The target is Late endosomal/lysosomal adaptor and MAPK and MTOR activator 4, from Anaeramoeba flamelloides.

Target sequence: MTDWLNESVVKHQSGYLILDKESGKIERASGELEKNKEEIASILYKMTQEVNGFISSLSEDFKRIEVNVGKKTFLIATNSEKIIVIQKK

Starting nanobody, numbered sequentially along the chain: QVQLQESGGGLVQAGGSLRLSCAASGSTSSIYAMGWYRQAPGKQRELVAVIIGVVKAYADSVKGRFTISRDNAKNTVYLQMDSLRPEDTAVYYCNAFLGRNPGIQYWGQGTQVTVSS

Predicted starting complex, target first:
Amino acid sequence: MTDWLNESVVKHQSGYLILDKESGKIERASGELEKNKEEIASILYKMTQEVNGFISSLSEDFKRIEVNVGKKTFLIATNSEKIIVIQKK
Amino acid sequence: QVQLQESGGGLVQAGGSLRLSCAASGSTSSIYAMGWYRQAPGKQRELVAVIIGVVKAYADSVKGRFTISRDNAKNTVYLQMDSLRPEDTAVYYCNAFLGRNPGIQYWGQGTQVTVSS
Repeated sequence: MTDWLNESVVKHQSGYLILDKESGKIERASGELEKNKEEIASILYKMTQEVNGFISSLSEDFKRIEVNVGKKTFLIATNSEKIIVIQKK
Repeated sequence: QVQLQESGGGLVQAGGSLRLSCAASGSTSSIYAMGWYRQAPGKQRELVAVIIGVVKAYADSVKGRFTISRDNAKNTVYLQMDSLRPEDTAVYYCNAFLGRNPGIQYWGQGTQVTVSS
């Protein structure tokens, strides 16, 4: 997870969310993702849980998930406890 | 029921780019996910990228060098491969998954990508 969050990703973000992996509860929201955070978190949590199950069945080496909604791109990383969502500029 | 036809492979120098295409036909509305695998000589086939609706996922080994995309009008999935390295040399296979359980898969014939130093 930390290797994924390199200096370039941090500098080129417009917002982030941190979600509890078990519940999907928002633990922190920042930047543009403070707007409509409940709706965005709900959608991305459901997508991440379903997709991570599928992708994990295919390969253990996948660490980088991208979601494109309209013109916005979200990078999603998961560790044992949290789901981290970064909106790219 | 689903047929996959790959194209776009070839010989390229290190640092170069290629775009692979995978055209799907048949019962394409049943497709849940499409992906690209690769197999180098003497190695097992490995997953490179997968696209599931608006979600894309990539192997660590391609670290933002490869981009999977989809043209729904053409039922075609692409793999844009940039900053190619000799270790990317492999036969690249397109596949399609029916349903969310990956028990039923369809495969293309494969296309050779060779990256010379």

All structures here are computed, and every statement about binding rests on a prediction rather than a measurement.

The first mutant, A57Q in CDR2, is predicted to leave binding about the same. Ala57 sits against the target's Ile55 and Phe62, and glutamine keeps only the Ile55 contact, while the binder's Val55 trades target Val67 for Ile65. A longer, neutral side chain seems tolerated, but the starting design stays.

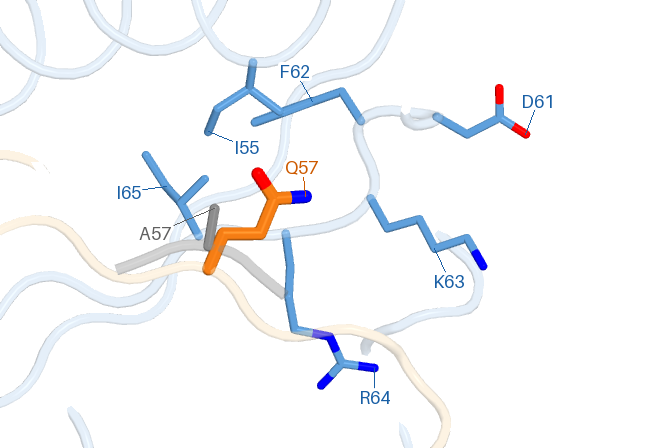
A57Q near target Ile55 and Phe62, with the old side chain gray, the new one orange and target residues blue. Only one of the repeated predictions is pictured each time, with dashes for its possible hydrogen bonds; only those that persist from model to model count as bonds in the text.

A33P, in CDR1, is predicted to impair binding. Ala33 rests against the target's Phe54, and with proline the complex cannot be modelled reliably. Proline removes a backbone NH and restricts the chain, which may distort this contact.

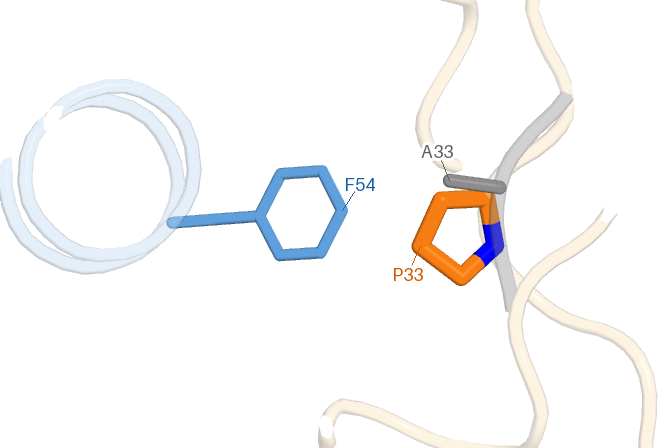
A33P beside target Phe54.

For K56Y/R100K, the prediction is improved binding. Tyr56 keeps the backbone hydrogen bond to the target's Glu66 and adds contact with Asn68. In CDR3, Lys100 preserves the salt bridge to target Glu50, though not arginine's additional packing. Neither edit can be credited alone, and both are carried into the best design so far.

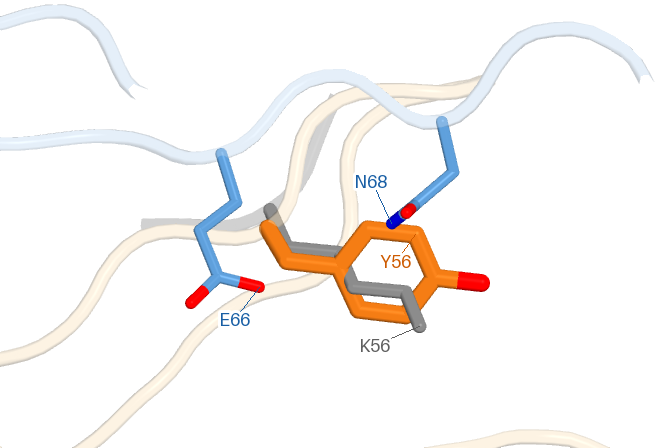
K56Y with target Glu66 and Asn68.

Y32L/I52T/V55I/A57G is predicted to impair binding severely. No dependable pose emerges. The original residues cover much of the target's hydrophobic surface: Tyr32 and Ile52 meet Phe54, Val55 meets Met47 and Val51, and Ala57 meets Phe62. Three edits shrink a side chain and one enlarges it, so the fit may suffer in several places.

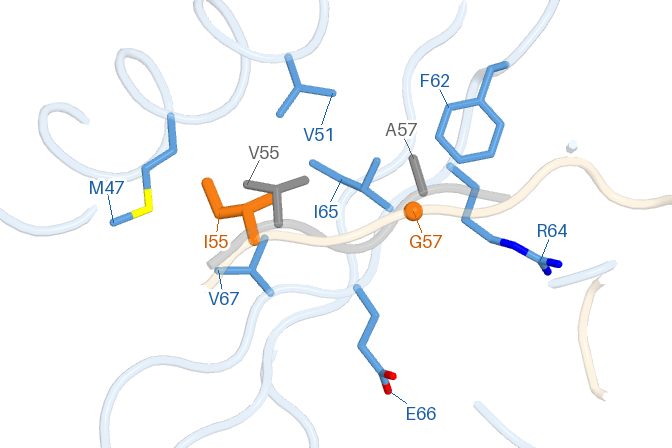
V55I and A57G near target Met47, Val51, Phe62 and Ile65.

Predicted binding improves with M34V/Y56G/K100R/P102G. Gly56 gives up the target's Asn68 but still bonds to Glu66, which requires no side chain. Arg100 maintains the Glu50 salt bridge, Gly102 only grazes Phe54 and Leu58, and position 34 has no consistent contact before or after. Elsewhere, the binder's Val50 gains target Ile55 and its Val55 regains Val67, so CDR2 may be seated better. All four edits enter the best design so far.

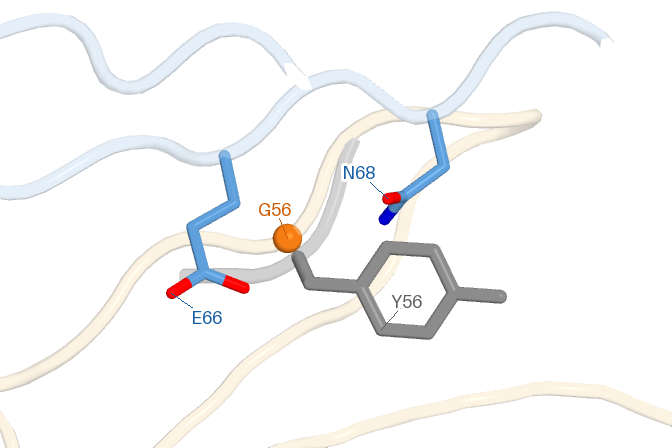
Y56G with target Glu66 and Asn68.

Y32H/G56S/A57E/R100D brings a large predicted loss of binding. The mutant has no credible pose. Aspartate replaces the positive partner of the target's Glu50 with a like charge, glutamate puts a charge by hydrophobic Ile55 and Phe62, and histidine replaces a tyrosine that reaches both Glu50 and Phe54. Any of these could contribute.

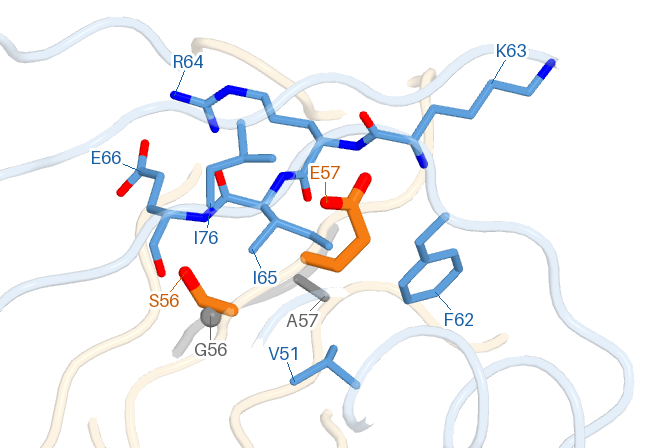
A57E and G56S overlaid on the earlier pose, near target Phe62, Ile65 and Glu66.

N101S makes no appreciable difference to predicted binding. Both asparagine and serine merely brush the target's Ser57, so this CDR3 position appears peripheral. The edit is not kept.

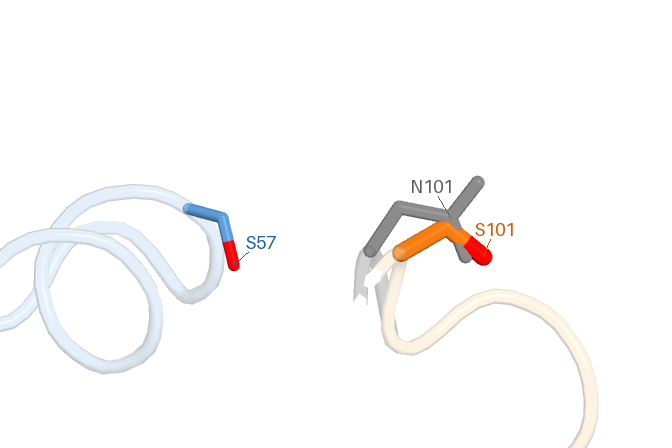
N101S beside target Ser57.

The CDR2 edit V54S is predicted to impair binding. Val54 forms a backbone hydrogen bond with the target's Asn68, whereas serine loses it and lies only loosely against Met47 and the strand from Glu66 to Asn68. Valine's branched side chain favors an extended backbone and may help hold that bond in place.

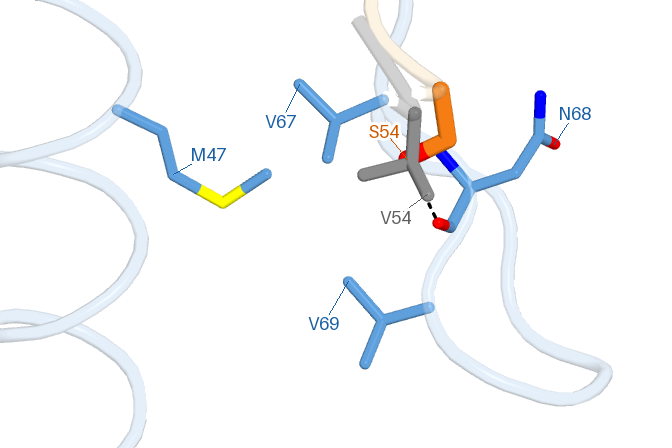
V54S near target Met47, Val67 and Asn68.

Restoring tyrosine with G56Y impairs predicted binding. The ring again reaches the target's Asn68, and the Glu66 bond survives. However, the binder's Tyr58 loses its backbone bond to Arg64, and Val50 and Val55 lose target Ile55 and Val67 respectively. The local gain seems to cost the neighbors their fit, which suggests that glycine contributed to the earlier four-edit improvement.

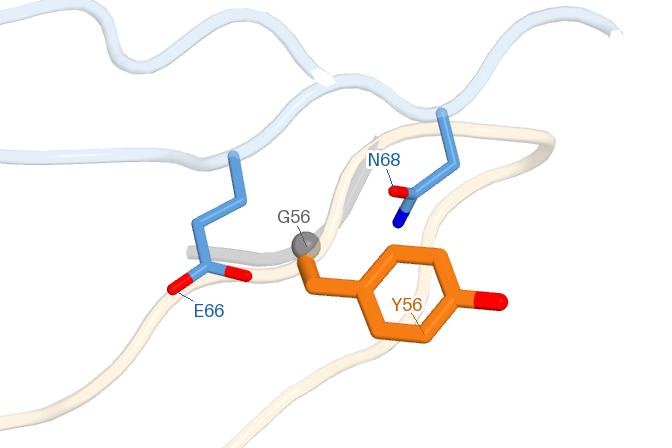
G56Y with target Glu66 and Asn68.

A57D is also predicted to impair binding. Aspartate loses alanine's contacts with the target's Ile55 and Phe62, the pose shifts, and the binder's Tyr58 no longer lies against Arg64. Since glutamine was tolerated in the starting design, the likely problem is a charge held close to a hydrophobic surface, rather than size alone.

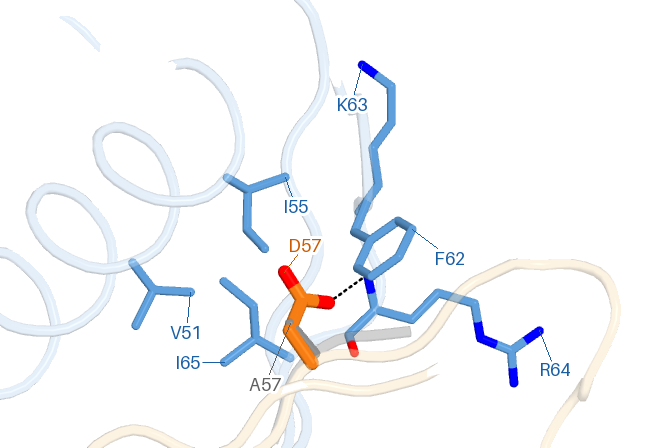
A57D near target Ile55, Phe62 and Arg64.

With Y32M/F97A, predicted binding falls sharply. The binder can no longer be placed with confidence. Tyr32 and Phe97 both contact the target's Phe54, with Tyr32 also hydrogen bonding to Glu50 and Phe97 covering Leu58. Removing both rings probably strips much of the cover from this helix, though their shares cannot be separated.

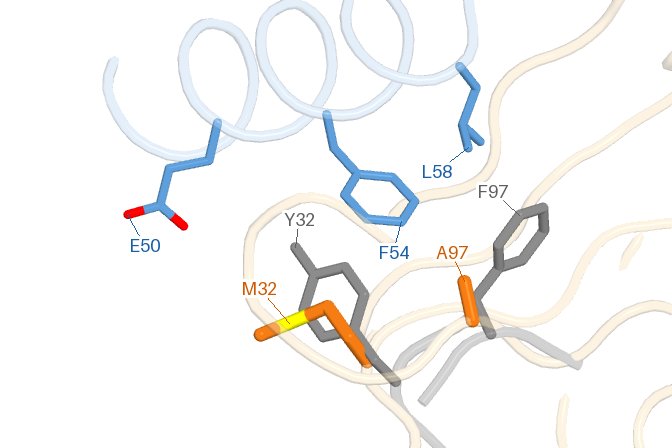
F97A and Y32M with target Glu50, Phe54 and Leu58.

Y32N/G56A/Y58W/F97Y is predicted to impair binding greatly. Asn32 loses the hydrogen bond to the target's Glu50 and hardly reaches Phe54. Trp58 still meets Glu66 but loses both the backbone bond and the packing with Arg64. Ala56 and Tyr97 retain their predecessors' contacts, so suspicion falls mainly on positions 32 and 58.

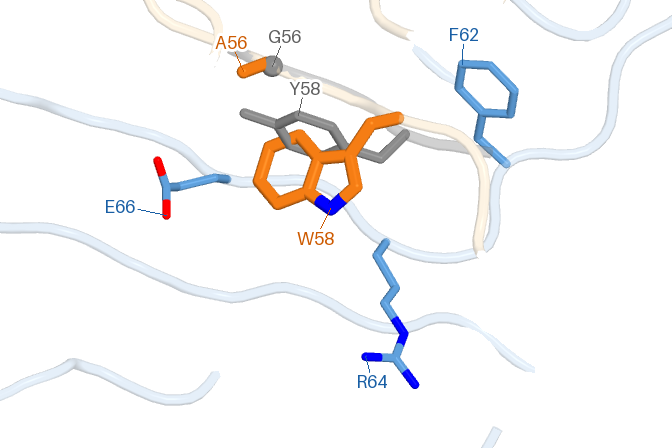
Y58W and G56A with target Phe62, Arg64 and Glu66.

V54T/A57P/G99H/G102D leads to far weaker predicted binding. The nanobody adopts a different pose, with Thr54 at the target's Glu7, Pro57 at Tyr16, His99 at Lys63 and Arg64, and Asp102 near Asp61. Position 54 loses its bond to Asn68, and position 57 leaves Ile55 and Phe62. Proline may disrupt the CDR2 strand, but no single edit can be blamed.

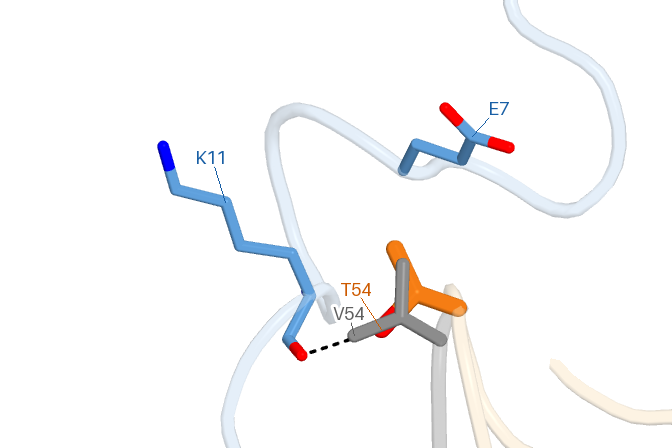
V54T with the two designs superimposed, near target Glu7 and Lys11.

The double tryptophan mutant G56W/G99W is predicted to impair binding. Trp56 keeps the bond to the target's Glu66 and reaches Asn68, while the binder's Val55 moves from Val67 to Ile65, as it did with G56Y. Trp99 makes only glancing contact with Phe54, like glycine before it. The added bulk seems to buy little useful packing.

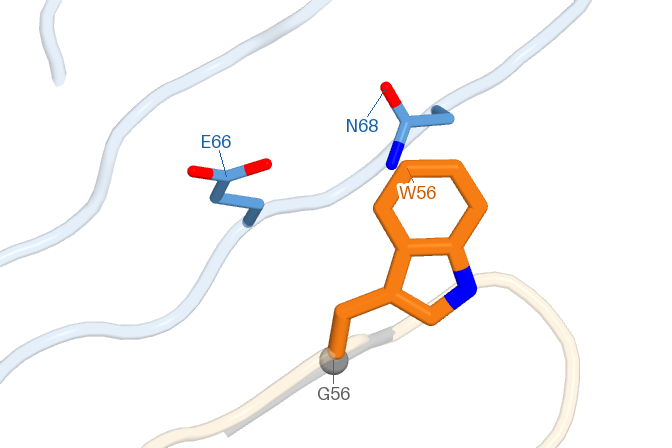
G56W with target Glu66 and Asn68.

G56K/F97Y likewise impairs predicted binding. Lys56 adds a hydrogen bond to the target's Asn68 and Tyr97 still covers Phe54 and Leu58, but the binder's Tyr58 loses its side-chain contact with Arg64. Either that loss or a hydroxyl near hydrophobic residues could outweigh the new bond.

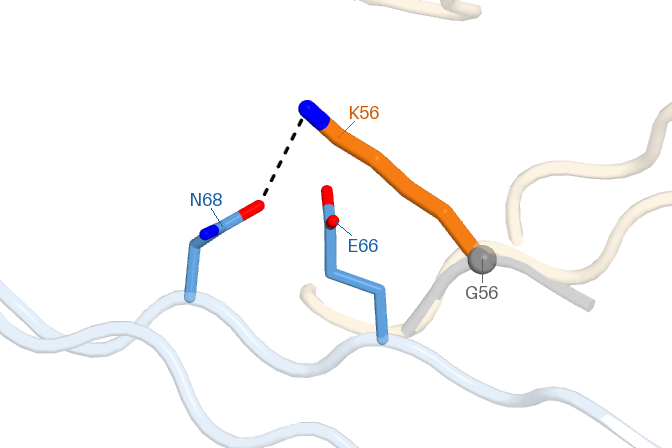
G56K with target Glu66 and Asn68.

For V55L/R100K, binding is predicted to weaken. Leu55 adds the target's Ile65 to valine's contacts with Met47, Val51 and Val67, while Lys100 fails to make the Glu50 salt bridge. Lysine formed that bridge in an earlier design, so its loss may reflect this background, perhaps because leucine crowds the interface.

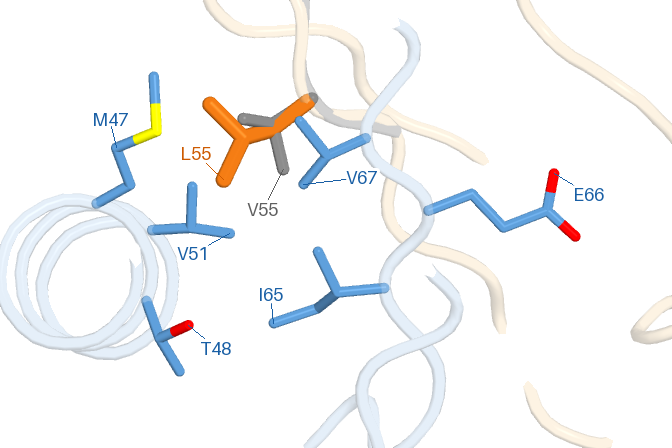
V55L among target Met47, Val51, Ile65 and Val67.

V50L leaves predicted binding essentially unchanged. This CDR2 residue exchanges the target's Ile55 for neighboring Phe54, apparently an even trade of hydrophobic contacts. Valine stays.

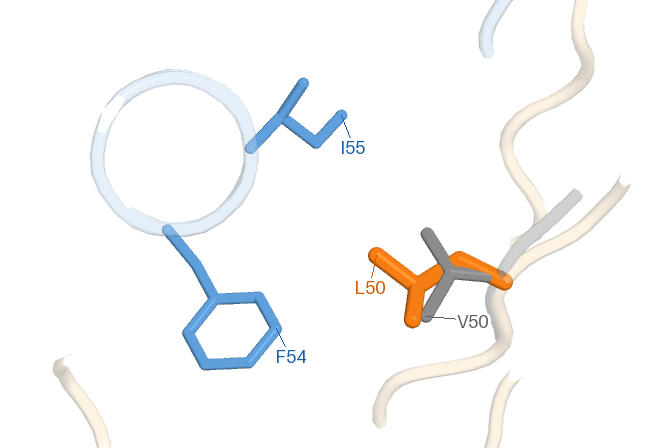
V50L with target Phe54 and Ile55.

V55A is predicted to improve binding. Valine contacts the target's Met47, Val51 and Val67, while alanine only skims Val51 and the strand from Ile65 to Val67. The contacts alone do not explain the gain, although a smaller side chain might let the paired backbones settle more easily. Ala55 joins the best design so far.

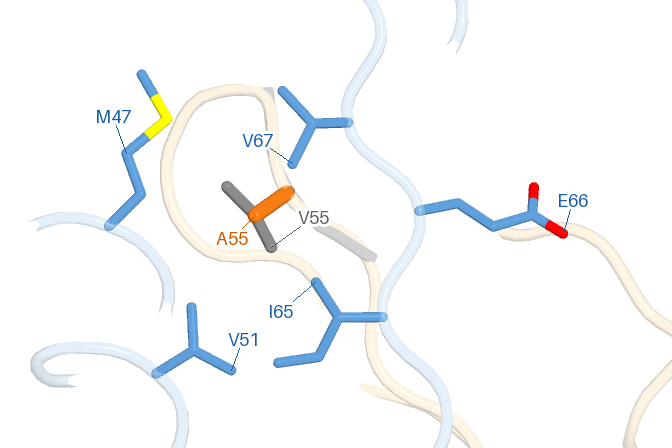
V55A among target Met47, Val51, Ile65 and Val67.

On its own, Y32L is predicted to impair binding severely. No reliable pose remains. Leucine is hydrophobic, but has neither tyrosine's ring for the target's Phe54 nor its hydroxyl for Glu50. This isolates the importance of Tyr32, whose replacement may explain much of the decline in the four earlier mutants that changed it.

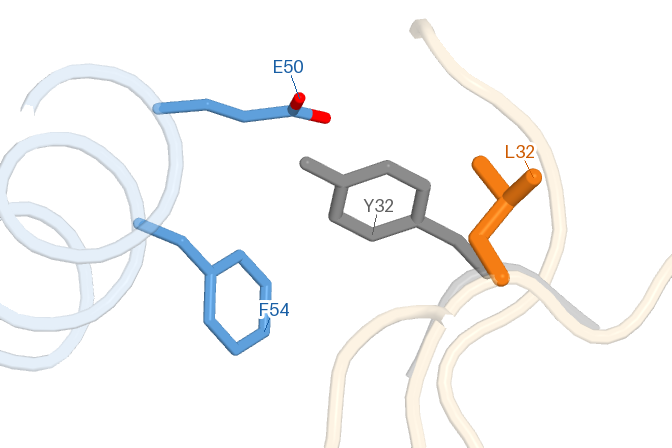
Y32L overlaid on the earlier pose, with target Glu50 and Phe54.

The best design overall carries M34V/V55A/K56G/P102G. It has a confidently modelled interface and is predicted to bind far better than the starting nanobody.

Final sequence: QVQLQESGGGLVQAGGSLRLSCAASGSTSSIYAVGWYRQAPGKQRELVAVIIGVAGAYADSVKGRFTISRDNAKNTVYLQMDSLRPEDTAVYYCNAFLGRNGGIQYWGQGTQVTVSS

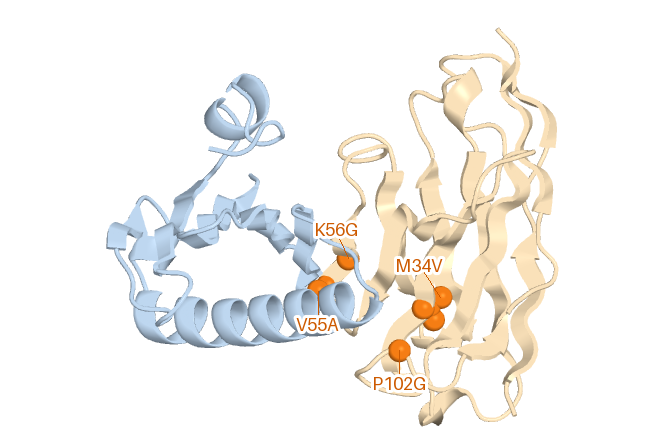
The final complex, with the target pale blue, the binder pale orange and side chains that differ from the start as orange spheres.

The predictions favor a binder that covers the target's hydrophobic helix face and pairs with the adjacent strand. On the helix, target Phe54 is surrounded by the binder's Tyr32, Ala33, Ile52 and Phe97, with Phe97 also covering Leu58. Tyrosine at 32 is the clearest requirement. Target Glu50 accepts its hydrogen bond and forms a salt bridge with a positive residue at binder position 100, most consistently arginine. Target Ile55 and Phe62 suit uncharged partners, supplied by Val50 and Ala57 along with Leu47 and Ala59.

Along the strand, the binder's Val54, Gly56 and Tyr58 make backbone hydrogen bonds to target Asn68, Glu66 and Arg64 respectively. The predictions favor keeping valine at 54 and small residues at 55 and 56, while binder positions 50 and 101 tolerate conservative changes. They disfavor replacing Tyr32, proline at 33, serine at 54, aspartate at 57, and bulk at 56 that gains a contact with target Asn68 at the expense of the surrounding fit.